Engineer: What surface does this nanobody cover on its target, the DUF1844 domain-containing protein from a Planctomycetaceae bacterium?

The target sequence is: MTDETQPTSSEGADEAEARRRDLENLPPPRFETLIQILSTQAVVALGMVPGPNGEVTREMPLARHFIDLLAILEEKTKGNRTPEENRNIDTALHELRIAFTHTSNQLKK

The starting nanobody is: QVQLQESGGGLVQAGGSLRLSCAASGSISDILFMTWYRQAPGKQREWVATMAGSGMTYYASSVEGRFTLSRDNAKNTVYLQMNSLKPEDTAVYYCNLLDSVREYWGQGTQVTVSS

In silico complex, binder last:
């Protein structure tokens, strides 16, 4: 006898449908998509955007981790990027580093 | 120094549309993030949408598909296009801007959606 599965069954079907739609609409596999993936995780960890559960949290070591990963991507791809790709990764690193410093300063207050 | 001015609020019927503007004045050399928040009477301020300087946009689930961010760099203005408005969207909407120096807030613009 199943009692708890009915709400999750209906909600699970809605979530499965949403998941299927997400998989059908994946962003193109381009350099900018890598930047977007890492940047999104950093802004979530900075608490500038709510996470997947809808909660806003600040996890500064995690934010630093994703910013550092983006910096590694920038370093390892030097000389192998289009001018637009150069601007995209330079802009992303710049804004995330300043957001990190701003958030750190607010937490110390 | 940067000053933010919101506009475009007002009274609208449910299902209608409004376009909010957030115009930044002063010397803006490095806009990093622009965020809209809203606050209904007696409630906590709620995140609505964020645009990064890179152009990446993020939306609260309650507004995704109905609200769209855009920007006009020549006018130093960010827009929030609000379609299919619901009474639950009634709130004062605030623009927040983070540049390379500090965080700025606008004074807010009232949006009222009647049923």
């Amino acid at each position: 006898m199943t009692d708890e599965t009915q709400p999750t069954s209906s909600e699970g079907a809605d979530e499965a449908e949403a998941r299927r739609r997400d998989l059908e609409n994946l962003p193109p596999p381009r350099f900018e998509t890598l930047i977007q993936i890492l940047s999104t995780q950093a802004v979530v960890a900075l608490g500038m955007v709510p996470g997947p559960n809808g909660e806003v949290t600040r996890e500064m070591p995690l934010a630093r981790h994703f910013i550092d990963l983006l910096a590694i991507l920038e370093e390892k791809t030097k000389g192998n990027r289009t001018p637009e790709e150069n601007r995209n990764i330079d802009t992303a690193l710049h804004e995330l580093r300043i957001a990190f410093t701003h958030t750190s300063n607010q937490l110390k207050k | 120094q940067v000053q933010l001015q919101e506009s475009g609020g007002g009274l609208v019927q449910a299902g209608g549309s409004l376009r909010l503007s957030c115009a930044a004045s002063g010397s803006i050399s490095d806009i990093l993030f622009m965020t809209w928040y809203r606050q209904a009477p007696g409630k906590q301020r709620e995140w609505v949408a964020t645009m990064a300087g890179s152009g990446m946009t993020y939306y609260a689930s309650s507004v995704e598909g109905r609200f769209t961010l855009s920007r006009d760099n020549a006018k130093n203005t960010v827009y929030l296009q609000m379609n299919s408005l619901k009474p639950e969207d009634t709130a004062v909407y605030y623009c927040n801007l983070l540049d390379s120096v500090r965080e700025y807030w606008g004074q807010g613009t009232q949006v009222t959606v009647s049923s």

Analyst: It covers a mostly helical patch, including the target's Q36, T40, V43, E95, I98 and H102, along with a loop carrying M48, V49 and P50. Numbering is sequential along each chain and follows no antibody scheme. All structures and effects here come from computation, not experiment.

Engineer: What happens with F to I at position 33, in the binder's CDR1?

Analyst: Predicted binding is greatly reduced. F33 rests against the target's V43, M48 and E95, whereas the mutant has no reliable placement on the target. Isoleucine is also hydrophobic, so the ring's size and shape probably matter.

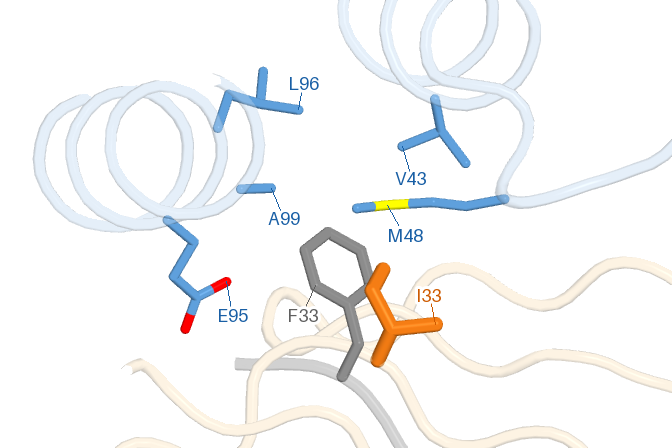
F to I at position 33 near the target's V43, M48 and E95, with the old side chain gray, the new one orange and target residues blue. In every panel, a dashed line is a polar contact in that particular model; the text counts only contacts that most of the models share.

Engineer: And F to D at position 33?

Analyst: That is computed to be strongly unfavorable, again without a dependable binding arrangement. Aspartate would put a small, charged group beside the target's nonpolar V43 and M48 and acidic E95, which is likely a poor match for all of them.

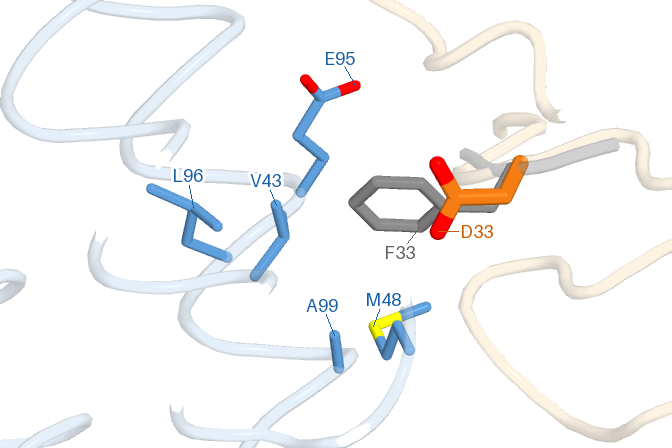
F to D at position 33, laid onto the earlier design's pose, with the target's V43, M48 and E95.

Engineer: What about L to E at position 32, next door?

Analyst: Predicted binding is improved, and this mutant becomes the incumbent. L32 lies against the target's E95 and I98. Glutamate keeps those contacts and adds a hydrogen bond to the target's H94, which leucine's side chain cannot make. That bond plausibly outweighs having a negative charge near E95.

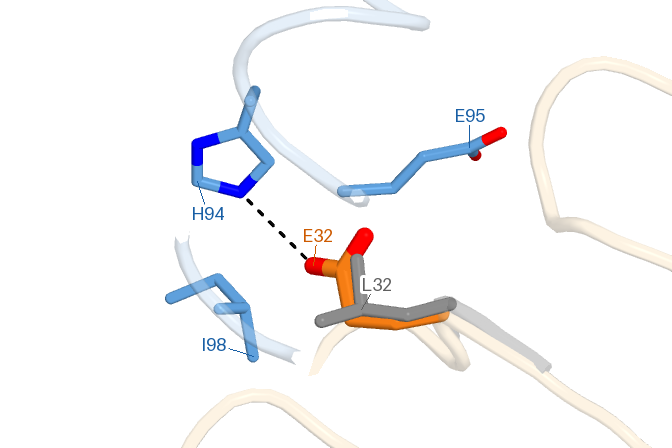
L to E at position 32, with the target's H94, E95 and I98.

Engineer: With E32 in place, how does A to Y at position 52 fare?

Analyst: The mutation is computed to be highly unfavorable. A52, in CDR2, only grazes the target's E95, and with tyrosine the complex becomes uncertain. There may be too little room for a ring.

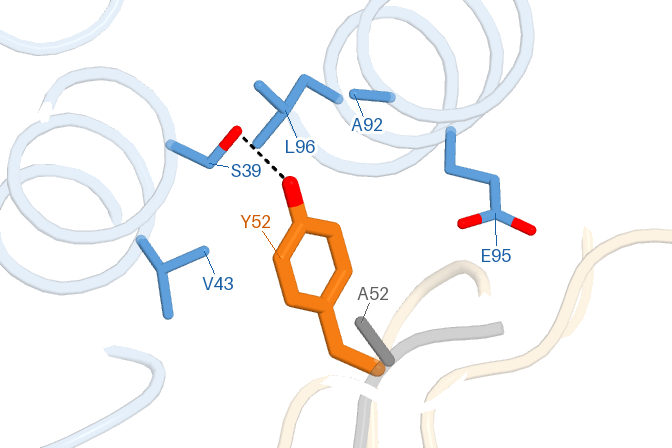
A to Y at position 52, with the target's S39, V43, A92, E95 and L96.

Engineer: Suppose T to W at position 50 comes together with L to Y at position 98.

Analyst: Predicted binding is sharply reduced. In the incumbent, T50 of CDR2 brushes the target's M48 and V49, and L98 of CDR3 leans on its A99 and H102. The mutant has no trustworthy pose. Either larger side chain could crowd the interface, but their effects cannot be separated.

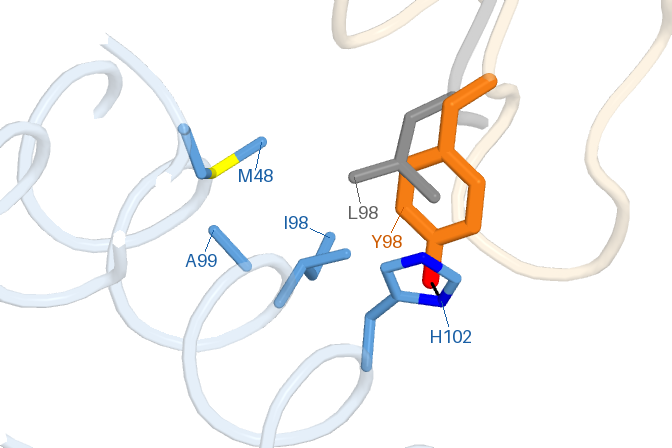
L to Y at position 98, with the target's M48, I98, A99 and H102.

Engineer: What does R to G at position 102 of the binder do?

Analyst: It is computed to be favorable, so G102 joins E32 in the incumbent. Neither arginine nor glycine at this CDR3 position touches the target consistently, and the contacts do not explain the gain. Glycine might let the loop settle differently, but that is conjecture.

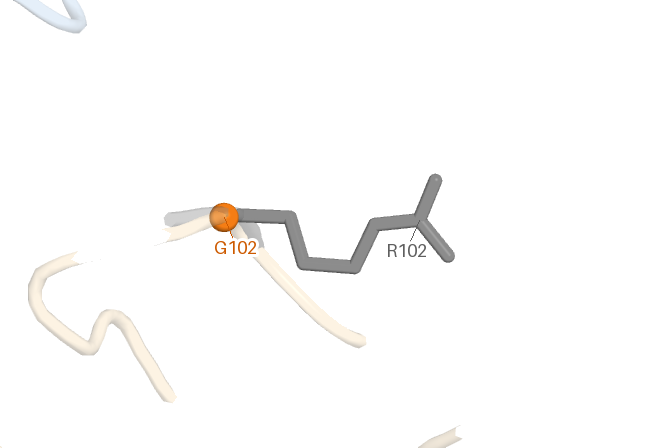
R to G at position 102 of the binder, with no target residue close enough to be drawn.

Engineer: How about S to E at position 54, in CDR2?

Analyst: Predicted binding is reduced by a wide margin. S54 hydrogen bonds to the target's E95 through both its backbone and its side chain, while E54 keeps no lasting contact. Replacing a hydroxyl donor with a carboxylate probably drives this part of the loop away from E95.

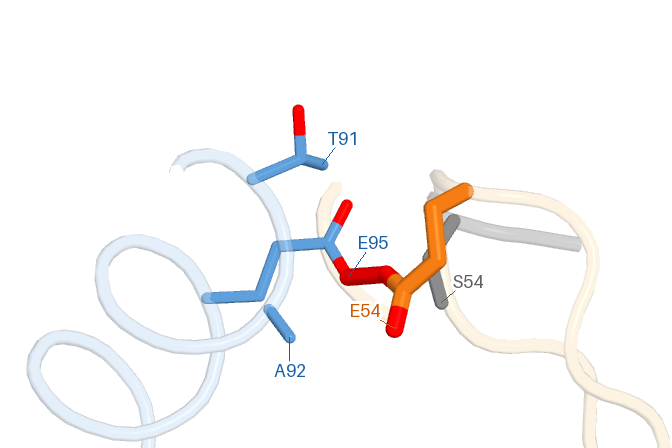
S to E at position 54, with the target's T91, A92 and E95.

Engineer: And T to V at position 50?

Analyst: The mutation is computed to be unfavorable. Threonine lightly touches the target's M48 and V49, and valine only V49. The side chains are similar in size, so the hydroxyl may be useful, though such faint contacts leave the reason unclear.

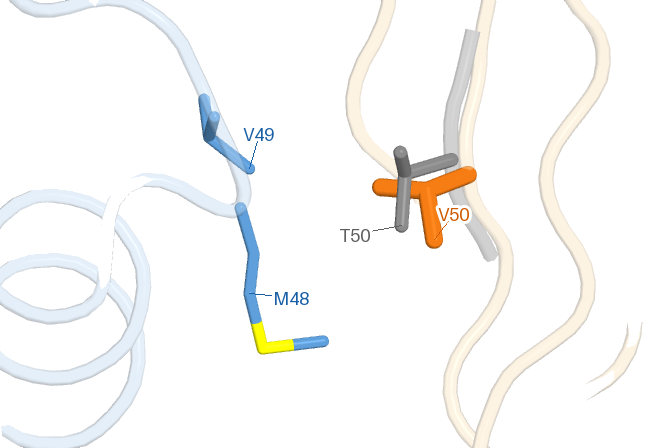
T to V at position 50, with the target's M48 and V49.

Engineer: What comes of L to F at position 98 with E to N at position 103, both in CDR3?

Analyst: Together they leave predicted binding much reduced. The binder's L98 meets the target's I98, A99 and H102; phenylalanine gives up I98 and reaches M48 and Q106. The binder's E103 hydrogen bonds to the target's H102 and Q106, whereas asparagine merely skims Q106. The bond from the binder's E32 to H94 also disappears. The lost polar contacts may outweigh the ring's new reach, but neither mutation can be blamed alone.

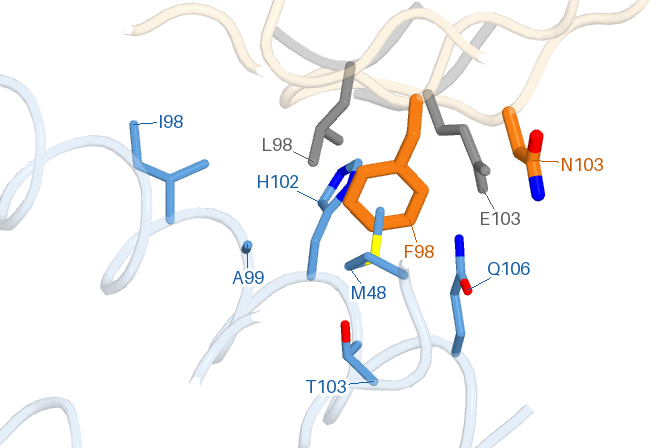
L to F at position 98 and E to N at position 103, with the target's M48, I98, A99, H102 and Q106.

Engineer: Take F to L at position 33 with G to M at position 53.

Analyst: This pair is computed to be very unfavorable. In the incumbent, F33 contacts the target's V43, M48, E95 and A99, and the backbone of G53 hydrogen bonds to E95. The mutant finds no convincing placement. Leucine may underfill the ring's space, methionine may obstruct the close backbone approach, or both.

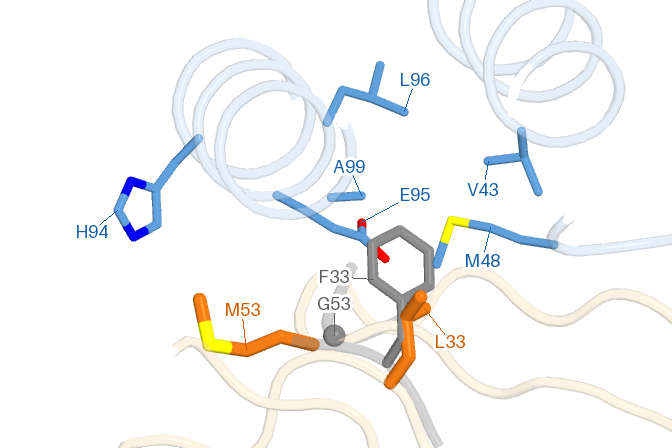
F to L at position 33 and G to M at position 53, with the target's V43, M48, H94, E95 and A99.

Engineer: What does F to I at position 33 do now that E32 and G102 are present?

Analyst: Predicted binding is again greatly reduced. This time there is a pose to inspect: isoleucine retains the target's M48 and E95 but loses V43 and A99. Hydrogen bonds also vanish from the binder's E32 to H94, S54 to E95 and E103 to Q106. That suggests the ring helps seat all the CDR loops.

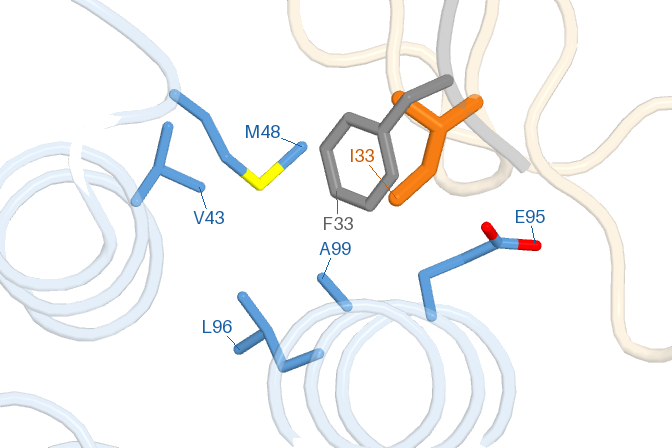
F to I at position 33, with the target's V43, M48, E95, L96 and A99.

Engineer: How about E to D at position 32 with M to I at position 56?

Analyst: Predicted binding is improved, and both mutations pass into the incumbent alongside G102. Aspartate preserves the hydrogen bond to the target's H94 and the contacts with E95 and I98, but its charge no longer sits close to E95. In CDR2, M56 touches the target's Q36 and S39, and isoleucine only Q36. Less repulsion from the shorter acid is a plausible explanation, although neither mutation is assessed alone.

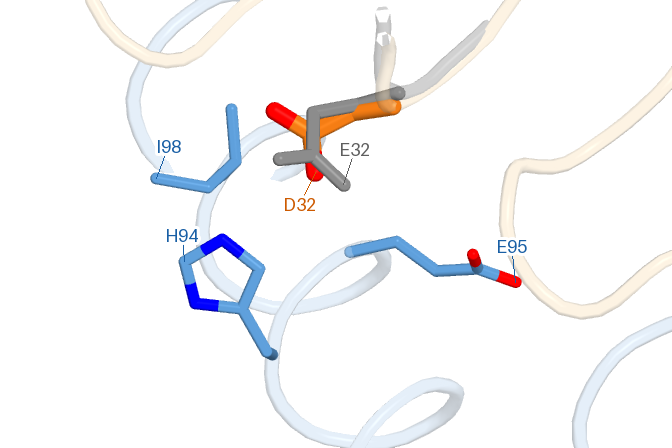
E to D at position 32, with the target's H94, E95 and I98.

Engineer: From there, what is the effect of F to R at position 33?

Analyst: It is computed to be strongly unfavorable. The binder adopts a different pose, in which arginine hydrogen bonds to the backbone of the target's G47 and sits near the like charge of the target's R58. Of the ring's partners, only M48 remains. The new bond apparently cannot replace the lost nonpolar fit.

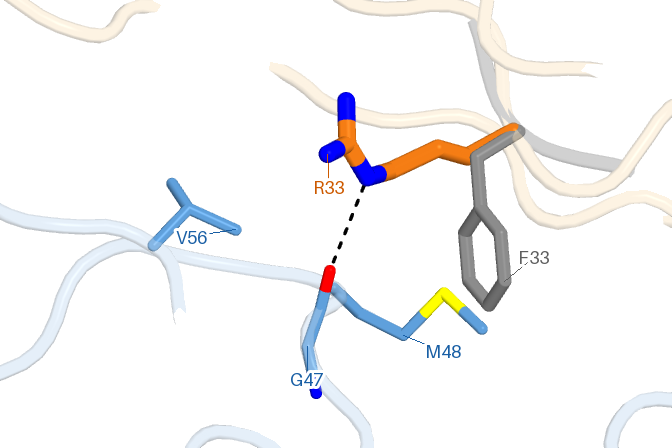
F to R at position 33, with the old binder laid onto the new pose and the target's G47, M48 and V56 drawn.

Engineer: And F to D at position 33 in this incumbent?

Analyst: Here too, predicted binding is heavily reduced. The ring's contacts with the target's V43, M48, E95 and A99 give way to an unresolved complex. The mutations gained elsewhere do not seem to make a carboxylate tolerable here.

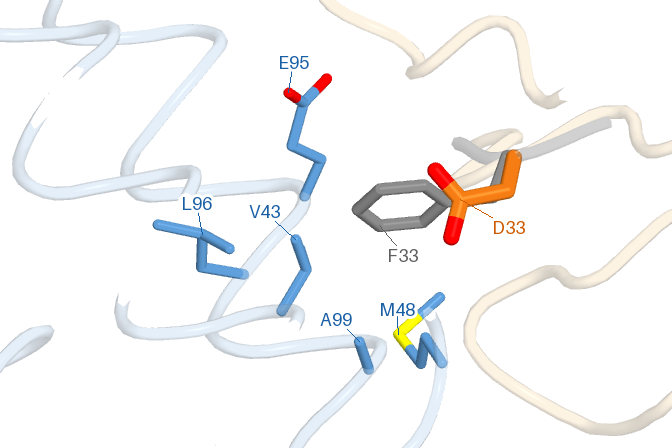
F to D at position 33, laid onto the earlier design's pose, with the target's V43, M48, E95 and A99.

Engineer: What about S to Y at position 54?

Analyst: Predicted binding is reduced. Tyrosine keeps the backbone hydrogen bond to the target's E95 and reaches I35 and N88, but loses serine's side-chain bond to E95 and its contact with T91. The binder's D32 also ends up near E95's charge. Along with the glutamate mutant, this suggests the position suits a short hydrogen bond donor.

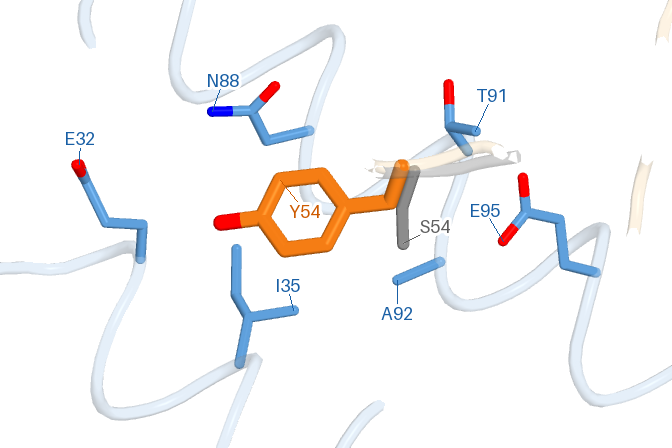
S to Y at position 54, with the target's I35, N88, T91, A92 and E95.

Engineer: How does F to K at position 33 compare with the incumbent?

Analyst: The mutation is computed to be highly unfavorable. Like arginine, lysine comes with an altered pose, touching the target's M48 and hydrogen bonding to the backbone of its G47. Contacts with V43, E95 and A99 are gone. A flexible, charged chain appears unable to stand in for the ring, even with acidic E95 nearby.

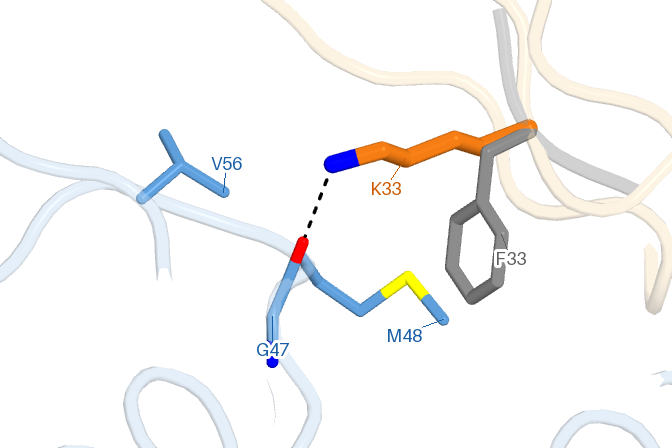
F to K at position 33, with the old binder laid onto the new pose and the target's G47, M48 and V56 drawn.

Engineer: Consider D to S at position 32 with L to M at position 98.

Analyst: Predicted binding is far reduced for this mutant. Serine stays against the target's E95 but loses the hydrogen bond to H94 and the contact with I98. Methionine keeps leucine's partners, the target's A99 and H102, and adds I98. The missing H94 bond is a reasonable suspect, but methionine could also contribute.

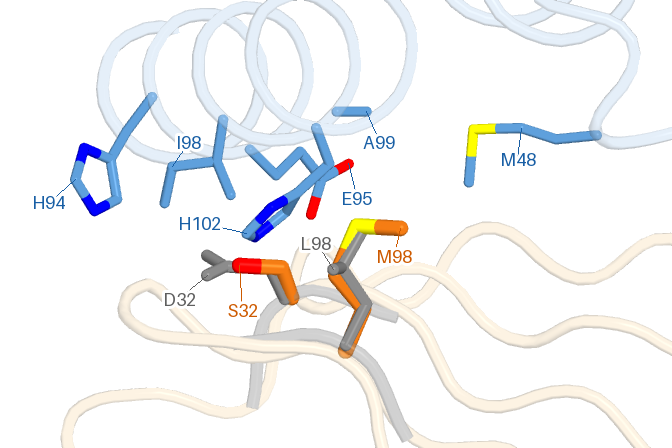
D to S at position 32 and L to M at position 98, with the target's H94, E95, I98, A99 and H102.

Engineer: And S to G at position 100, in CDR3?

Analyst: Predicted binding is essentially unchanged, and the incumbent keeps its serine. Either residue makes only glancing contact with the target's I98, so the hydroxyl probably contributes little.

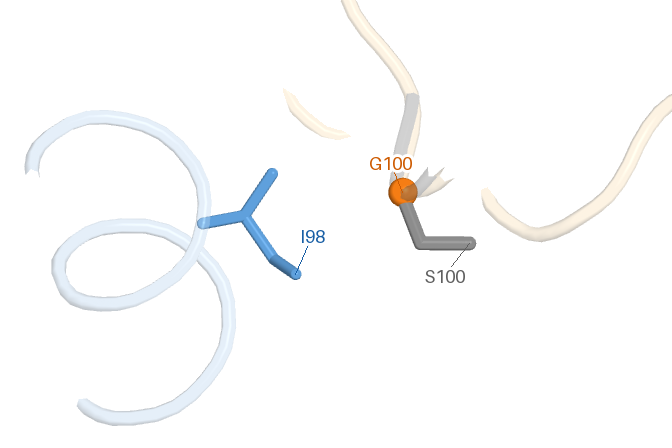
S to G at position 100, with the target's I98.

Engineer: Which design comes out best overall?

Analyst: It is the one carrying L to D at position 32, M to I at position 56 and R to G at position 102. Its predicted binding is greatly improved over the start, and its interface is modelled with confidence.

Its sequence is: QVQLQESGGGLVQAGGSLRLSCAASGSISDIDFMTWYRQAPGKQREWVATMAGSGITYYASSVEGRFTLSRDNAKNTVYLQMNSLKPEDTAVYYCNLLDSVGEYWGQGTQVTVSS

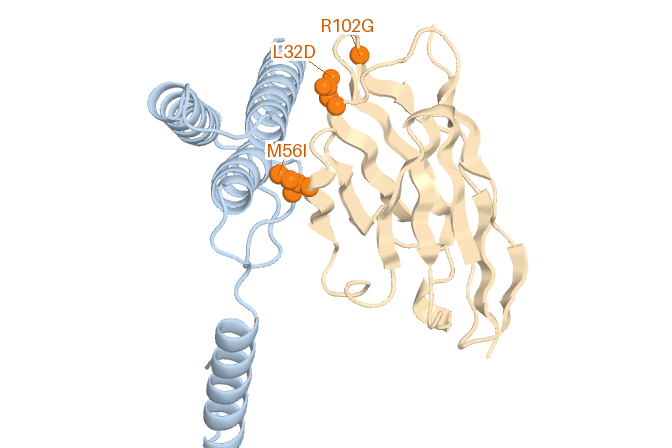
The whole final complex, with the target pale blue, the binder pale orange and the side chains that differ from the start as orange spheres.

Engineer: So what does this target want from a binder?

Analyst: The predictions favor phenylalanine at binder position 33, against the target's V43, M48, E95 and A99. Beside it they favor an acid at 32 that reaches the target's H94, with aspartate staying clearer of E95's charge. In CDR2 they favor small residues: A52, the G53 backbone and the short donor S54, the last two bonding to E95.

The binder's L98 and E103 meet the target's H102 with a nonpolar side chain and a hydrogen bond acceptor, though both are changed only in paired mutations. The binder's aromatic W47 covers the target's V49 and P50, and its Y58 bonds to T40, but neither is varied. I56 rests against the target's Q36, and glycine is preferred to arginine at binder position 102 without an evident contact.

The predictions argue against aliphatic or charged replacements at 33, a bulky ring at 52, valine at 50, and an acid or a large ring at 54.